User: How can a small protein grip a mostly helical surface where greasy side chains sit among charged and polar ones? It has to cover the first kind without stranding the others away from water. My target is the globin domain of Dictyostelium discoideum flavohemoprotein B.

Target sequence: MLSQKSIQIIKSTVPLLEKYGVEITSLFYKNMFEAQPQFLNIFNHSNQRNQKQPVALANTILQSAIHIEKLNEINLMPIVHKHVALGITPEMYPIVGAHLLGAMKTVMQDEATPEIMAAWTEAYRAVAQAFMDAEE

Starting minibinder, 89 residues: MTLLEELYDLFDEVWALFVFTNKPAVEEFKRIISDVAAAGGRFSPETKRRFRSFVERAKEELSRRDLSPLGEEQFREFMESAREILRKY

Backbone model:
């Protein structure tokens, strides 16, 4: 469960996610596939989808920030089933998170304060743990 | 790309648009994917009718929402992808 302080910090990032969201997720996919080429076979079968995946992920992050206090109410199983069908393993979630949080810090620069990065790291770890537990 | 691959890709958009605002829609779309998988990766006439109905209901709901600019962009992409699936399969 996220701390109340982290919830408020995450909600405060909504304007930043509206401004930078697609740039963050575009950089995330670029960096992740450069560092983890083995993920191409799992995450992105077609280059035509590169422009749509960053938008969808950016909106997922934005909606998560808007509704962060409801995050524990989400039924994850539909998306977990998709991840398993695609071959995503529990070990991949920390790797994916490092690239996503890294892209957020890079794109937002000075606006990614230590408090913002700590709050999003806490949120990602909670969500990733829930996904990993559901895959077991 | 196979129909199942196209539907899994569309699922990312359904998740982003509906997971916090219409949980039953996410579950309904997952059932459509499951029925396609059970039918050997193809639409039955009934499952295609359910998918078409889902797309029209999603369009009506999203048209009424006060979406952010990012949500509007994603709504447009969702409709483009869904229409292509209906045309192709």
């Amino acid at each position: 469960m996220l701390s109340q302080k982290s919830i408020q910090i995450i909600k405060s990032t909504v304007p930043l996610l509206e401004k930078y969201g697609v740039e963050i997720t575009s950089l995330f996919y670029k960096n992740m596939f450069e560092a983890q080429p083995q993920f191409l076979n799992i995450f992105n079968h077609s280059n035509q989808r590169n422009q749509k995946q960053p938008v969808a992920l950016a909106n997922t992050i934005l909606q998560s920030a808007i509704h962060i206090e409801k995050l524990n109410e989400i039924n994850l199983m539909p998306i977990v089933h998709k991840h398993v069908a695609l071959g995503i393993t529990p070990e991949m979630y920390p790797i994916v998170g490092a690239h996503l949080l890294g892209a957020m810090k890079t794109v937002m620069q000075d606006e990614a304060t230590p408090e913002i990065m700590a709050a999003w790291t806490e949120a990602y770890r909670a969500v990733a743990q829930a996904f990993m537990d559901a895959e077991e | 790309m196979t129909l199942l691959e196209e539907l899994y890709d569309l699922f990312d958009e359904v998740w982003a648009l509906f997971v916090f605002t219409n949980k039953p829609a996410v579950e309904e779309f997952k059932r459509i994917i499951s029925d396609v998988a059970a039918a050997g990766g193809r639409f039955s006439p009934e499952t295609k009718r359910r998918f078409r109905s889902f797309v029209e209901r999603a369009k009506e709901e999203l048209s009424r929402r006060d979406l952010s600019p990012l949500g509007e962009e994603q709504f447009r992409e969702f409709m483009e992808s869904a229409r292509e699936i209906l045309r192709k399969y």

Reply: The binder meets that surface with helices 1, 2 and 4 and the loop after helix 1. All structures and binding effects here come from computation, not measurement. Each mutant is compared with the baseline, the best design so far.

User: Does the Y8E, K30S, S81R mutant hold onto the target as well as the start?

Reply: No, it is predicted to hold less well. In binder helix 1, Glu8 keeps the tyrosine's backbone hydrogen bond to target Lys82 but loses Ala85. In helix 2, Ser30 no longer reaches target His81. In helix 4, Arg81 trades a hydrogen bond to target Lys52 for a place near the target's likewise positive Arg49. Lost contact or repulsion could be responsible.

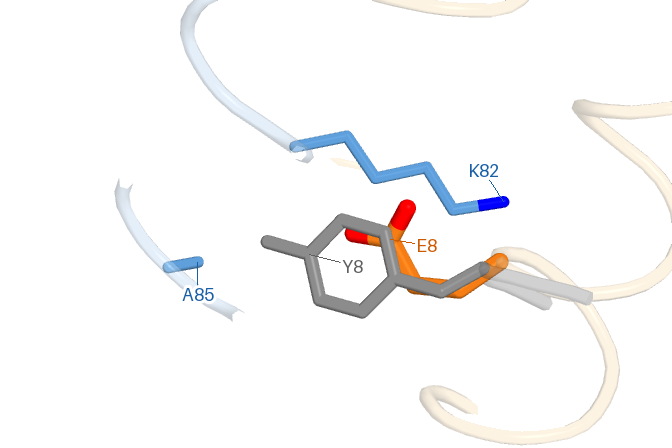
Y8E is shown with the old side chain gray, the new one orange, and target Lys82 and Ala85 blue. Only one of the repeated predictions is pictured each time, with dashes for its possible hydrogen bonds; only those that persist from model to model count as bonds in the text.

User: Would ordering K23Q, Q74A, E77F give me a better binder?

Reply: Yes, a better binder is predicted, and it becomes the baseline. In helix 2, where Lys23 has no steady partner, Gln23 touches target Ile74 and hydrogen bonds to the Asn75 backbone. In helix 4, Ala74 gives up a hydrogen bond to target Asn59, while Phe77 keeps the glutamate's contacts with target Lys52 and Val55 and adds Gln51. This mutant alone cannot apportion the credit.

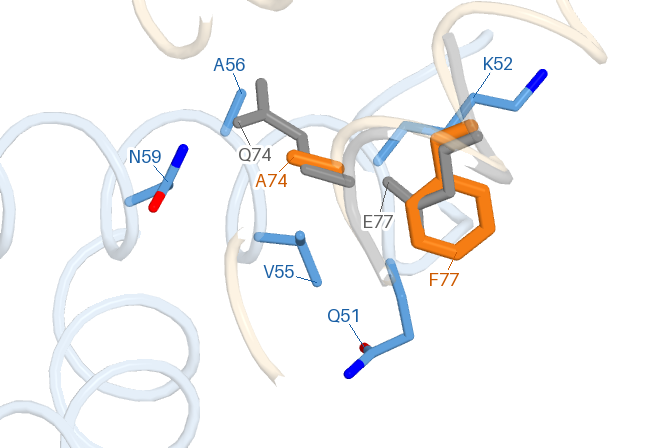
E77F and Q74A are shown with target Gln51, Lys52, Val55, Ala56 and Asn59.

User: Is F77E alone a gain or a loss for binding?

Reply: A predicted loss. Restoring glutamate keeps target Lys52 and Val55 but drops Gln51, and binder Gln23 slips off target Ile74. This suggests that Phe77 contributes to the preceding gain, perhaps by covering that patch better than glutamate does.

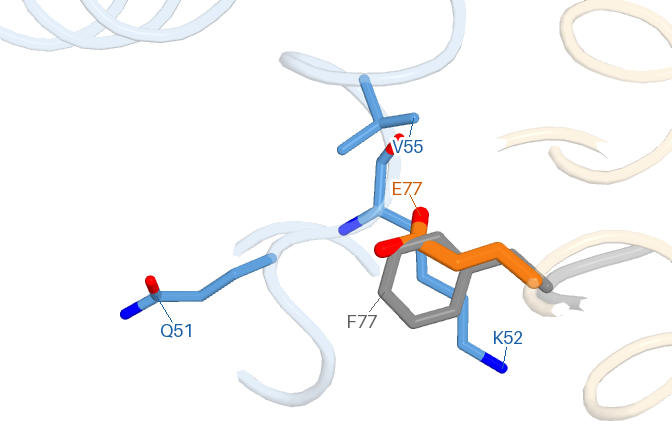
F77E is shown with target Gln51, Lys52 and Val55.

User: After D9H, E80R, S81D, does the binder attach better?

Reply: No, it is modelled to attach less well. In helix 1, His9 keeps the aspartate's contact with target Asn47 and adds Lys52 and Gln53. In helix 4, Asp81 forms a salt bridge with that lysine, but Arg80 brings a positive charge close to it. Repulsion may outweigh the new pairing, though no replacement is isolated.

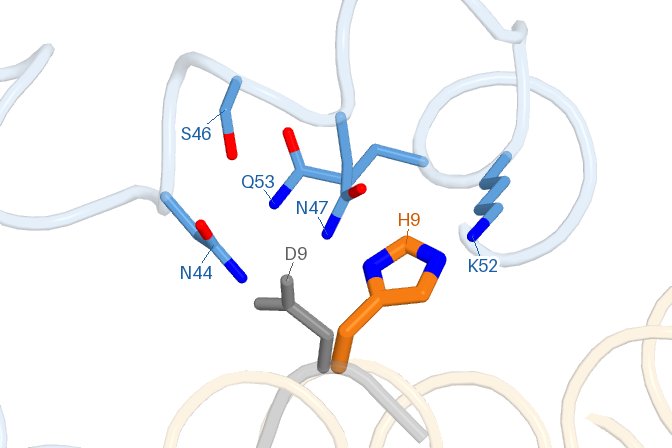
D9H is shown with target Asn47, Lys52 and Gln53.

User: Does the F77D mutant hold on as well as the baseline?

Reply: Yes, just as well by prediction, so Phe77 stays. Aspartate touches target Lys52 and loses Gln51 and Val55. The contacts do not explain why it is tolerated when the similarly charged glutamate is not.

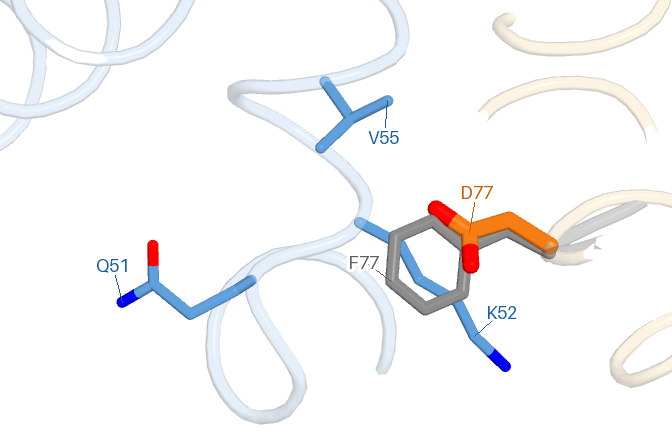
F77D is shown with target Gln51, Lys52 and Val55.

User: Would ordering L62M improve on what I have?

Reply: No, expect an equivalent binder. Neither leucine nor methionine at this position in binder helix 3 makes steady contact with the target, which probably explains the indifference.

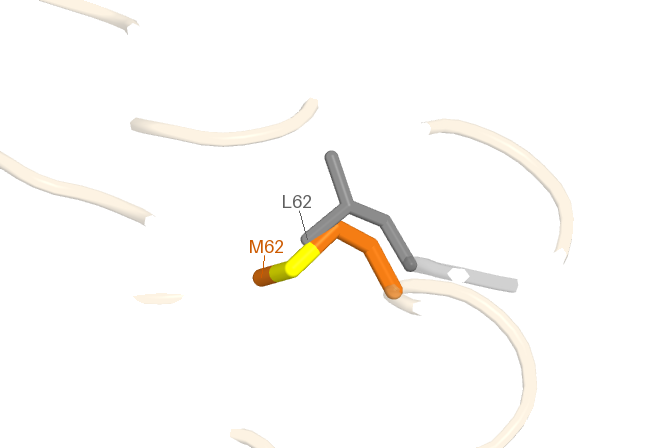
L62M is shown with no target residue near enough to draw.

User: Is K30D a gain or a loss?

Reply: A slight predicted gain, and it joins the baseline. Like the lysine, binder Asp30 rests against target Pro78 and His81, but it also hydrogen bonds to the histidine. A carboxylate can accept a bond from the ring's NH, a plausible source of the benefit.

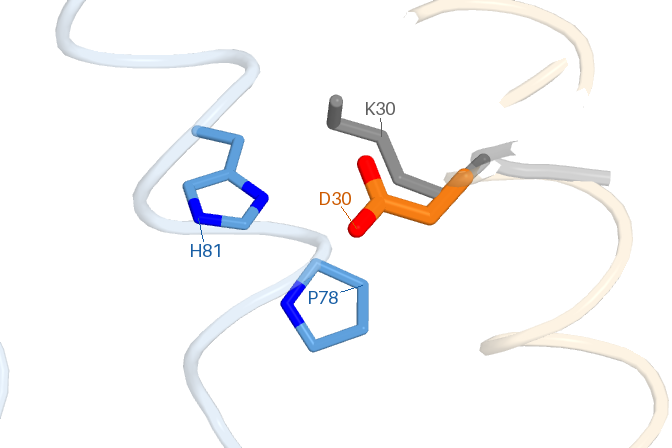
K30D is shown with target Pro78 and His81.

User: Does the binder attach better after D12N?

Reply: No, computed attachment is about as before. Asp12 in helix 1 has a salt bridge to target Lys82 and a hydrogen bond to Gln53. Asparagine instead hydrogen bonds to that lysine, so a neutral polar partner seems sufficient. The baseline keeps Asp12.

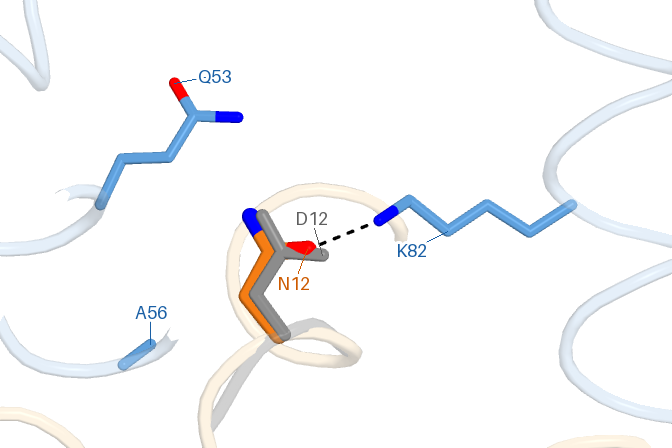
D12N is shown with target Gln53, Ala56 and Lys82.

User: Does the A74S mutant still hold on as well?

Reply: Yes, it is predicted to hold just as well. Binder Ala74 only grazes target Val55 and Asn59, whereas serine hydrogen bonds to Asn59. That bond may merely repay the cost of taking a hydroxyl out of water. Alanine stays.

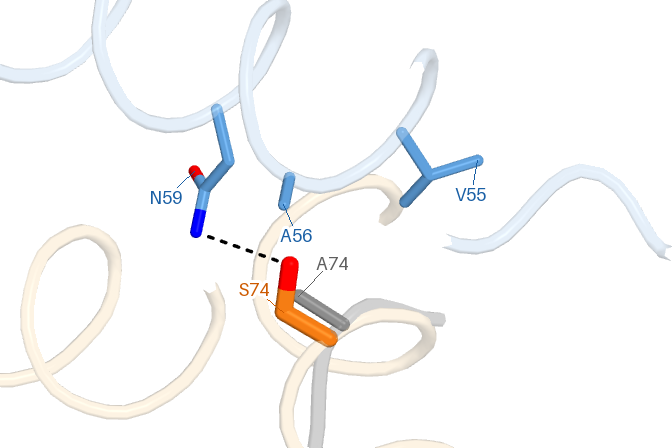
A74S is shown with target Val55, Ala56 and Asn59.

User: Would W15M give me a better binder?

Reply: No, an equivalent one is predicted. Trp15 in helix 1 spreads over target Thr60, Ile74, Leu76 and Ile79, a largely hydrophobic patch. Methionine retains only Ile79, and the contacts leave unclear why that costs so little. Tryptophan remains.

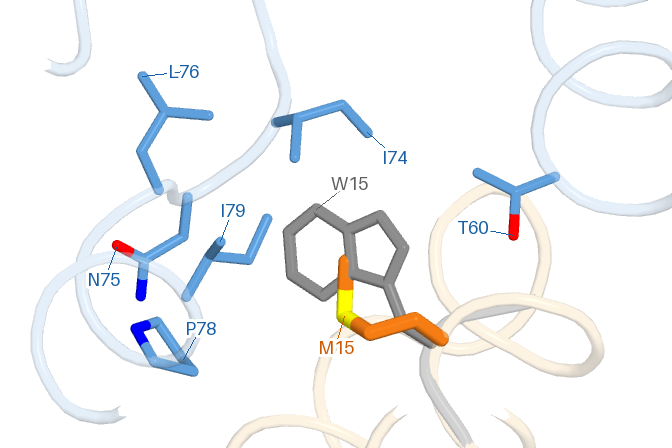
W15M is shown with target Thr60, Ile74, Leu76 and Ile79.

User: Is S68M with S81Y a gain or a loss?

Reply: Seemingly neither, a computed wash. Ser68, in a binder loop, brushes target Asn59 and Leu62, while methionine reaches Glu18, Leu62 and Ile66. Binder Tyr81 leans on target Arg49 but forfeits the serine's hydrogen bond to Lys52. The effects may cancel or both be small, and neither replacement is kept.

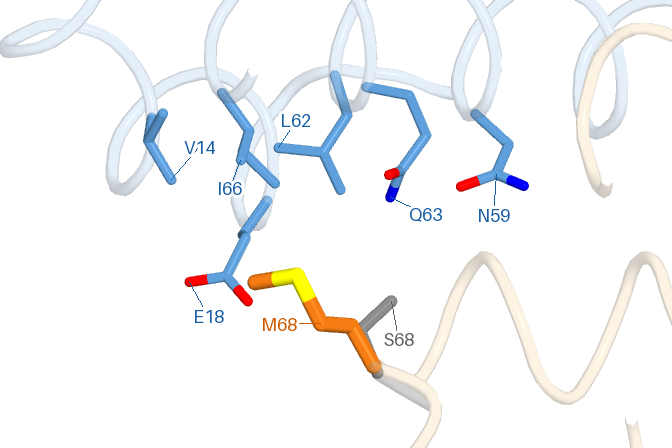
S68M is shown with target Glu18, Asn59, Leu62 and Ile66.

User: After F77H, does the binder attach better?

Reply: No, it is expected to attach about as before. Histidine keeps a flat ring against target Lys52 and Val55 and lets go of Gln51, so that contact appears dispensable.

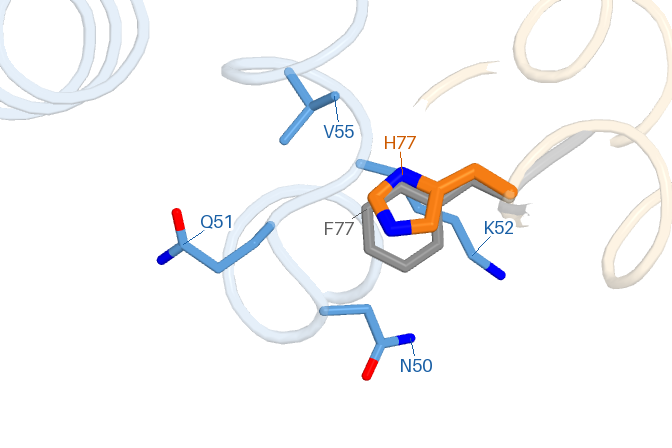
F77H is shown with target Gln51, Lys52 and Val55.

User: Does the E13L, S68T mutant hold on as well as the baseline?

Reply: Yes, and slightly better in the prediction, so both replacements carry forward. In helix 1, Glu13 scarcely meets target Lys52 and Ala56, whereas leucine settles against Ala56. Binder Thr68 firms up the serine's glancing contact with target Leu62. Each adds nonpolar surface against a nonpolar partner, so either might supply the gain.

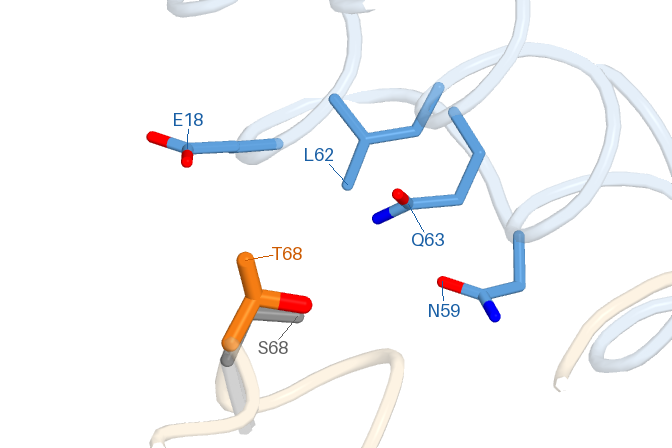
S68T is shown with target Glu18, Asn59, Leu62 and Gln63.

User: Would ordering M1S, G71A, F77H give me a better binder?

Reply: No, it is modelled as equivalent, and the baseline stands. Binder position 1 only skims target Ser46, and now Arg49 too, while position 71 in helix 4 stays at the fringe of target Asn59. Binder His77 again retains target Lys52 and Val55 without Gln51, matching its behavior alone.

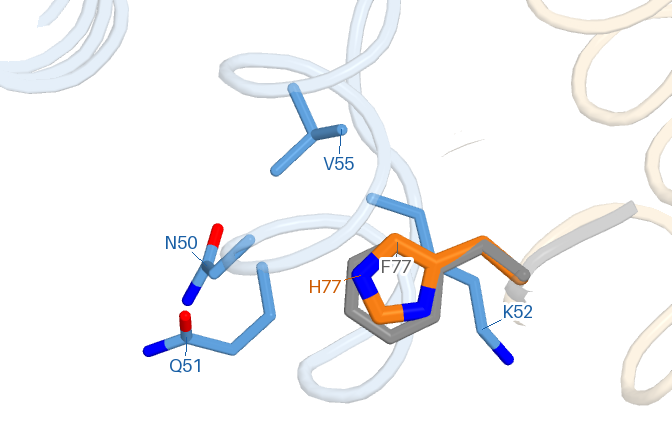
F77H is shown with target Asn50, Gln51, Lys52 and Val55.

User: Is M1L, W15Q, Q23A a gain or a loss?

Reply: Neither, by prediction, so none is adopted. Binder Leu1 gains contact with target His45, Ser46 and Arg49. Binder Gln15 keeps only target Ile79 from the tryptophan's patch but hydrogen bonds to Lys82. Binder Ala23 loses the glutamine's hold on target Ile74 and Asn75. The new contacts may offset the lost ones.

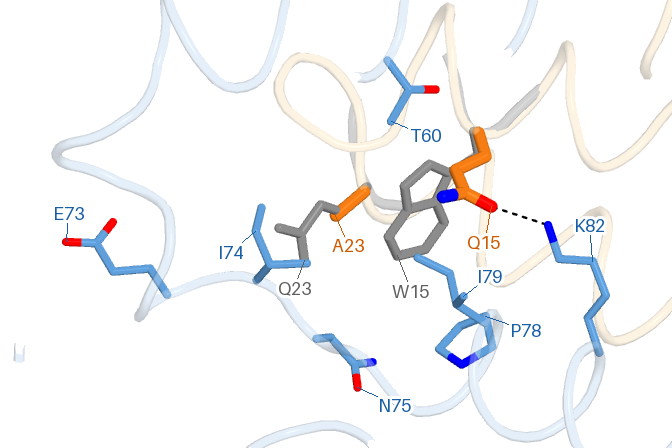
W15Q and Q23A are shown with target Ile74, Asn75, Ile79 and Lys82.

User: Does the binder attach better after F77N?

Reply: No, predicted attachment is about the same. Asparagine touches target Lys52 but not Gln51 or Val55, and binder Ser81 loses its hydrogen bond to that lysine. As with aspartate, a ring seems unnecessary here, though Phe77 stays.

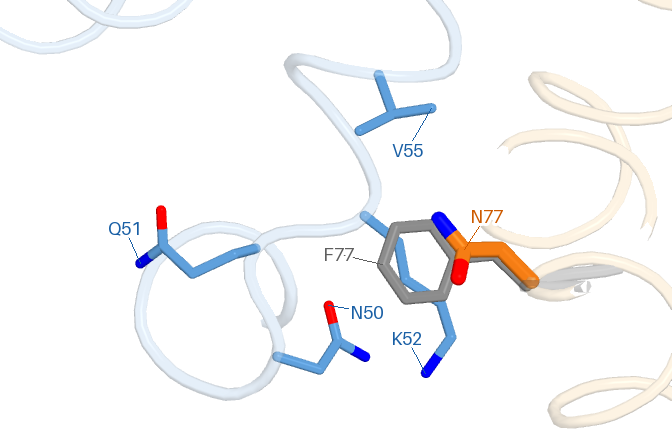
F77N is shown with target Gln51, Lys52 and Val55.

User: Does the F20H, Q23W, V26F mutant hold on as well?

Reply: Yes, just as well as modelled, leaving the baseline unchanged. In the binder loop, His20 keeps the phenylalanine's contacts with target Gln63, Ser64, His67 and Ile74, losing Leu71 but hydrogen bonding to Ser64. In helix 2, Trp23 loses the glutamine's partners, and Phe26 sits on target Pro78 as valine does. The added bond may compensate for the losses.

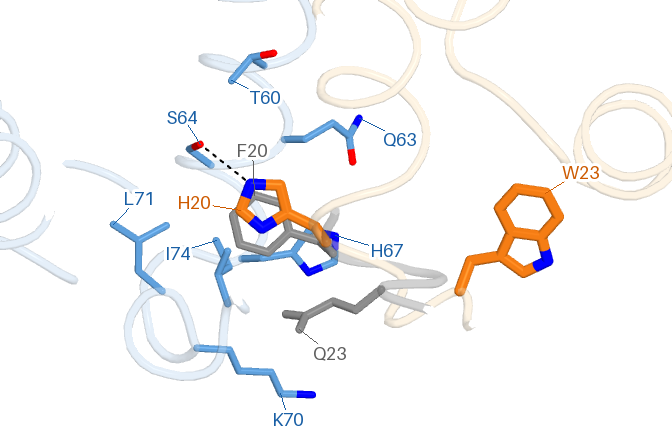
F20H and Q23W are shown with target Gln63, Ser64, His67, Leu71 and Ile74.

User: Which design ranks highest overall?

Reply: The one carrying E13L, K23Q, K30D, S68T, Q74A and E77F. It is predicted to bind far better than the start, with a confidently modelled interface.

Its sequence: MTLLEELYDLFDLVWALFVFTNQPAVEEFDRIISDVAAAGGRFSPETKRRFRSFVERAKEELSRRDLTPLGEEAFRFFMESAREILRKY

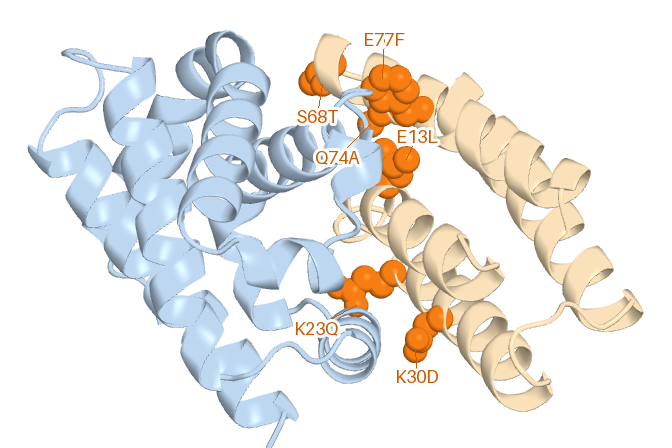
The whole final complex is shown with the target pale blue, the binder pale orange, and side chains that differ from the start as orange spheres.

User: What does this target want from a binder?

Reply: The predictions favor nonpolar contact edged with hydrogen bonds. Binder Phe11, Trp15, Val19, Phe20 and Val26 cover the target's hydrophobic stretch from Leu71 to Ile79, although methionine serves at binder position 15. Binder Tyr8 and Asp12 engage target Lys82, with asparagine an acceptable substitute for the aspartate. Binder Ala16, Leu70 and Ala74 gather around target Asn59.

At the edges, the predictions slightly favor binder Asp30 facing target His81, and Leu13 together with Thr68 facing target Ala56 and Leu62. Binder Gln23 bonds to the target's Asn75 backbone, but its separate worth is unknown. Binder position 77 accepts phenylalanine, histidine, asparagine or aspartate.

They disfavor glutamate at 77, and both combinations that put a binder arginine near target Arg49 or Lys52, though the accompanying replacements may share the blame.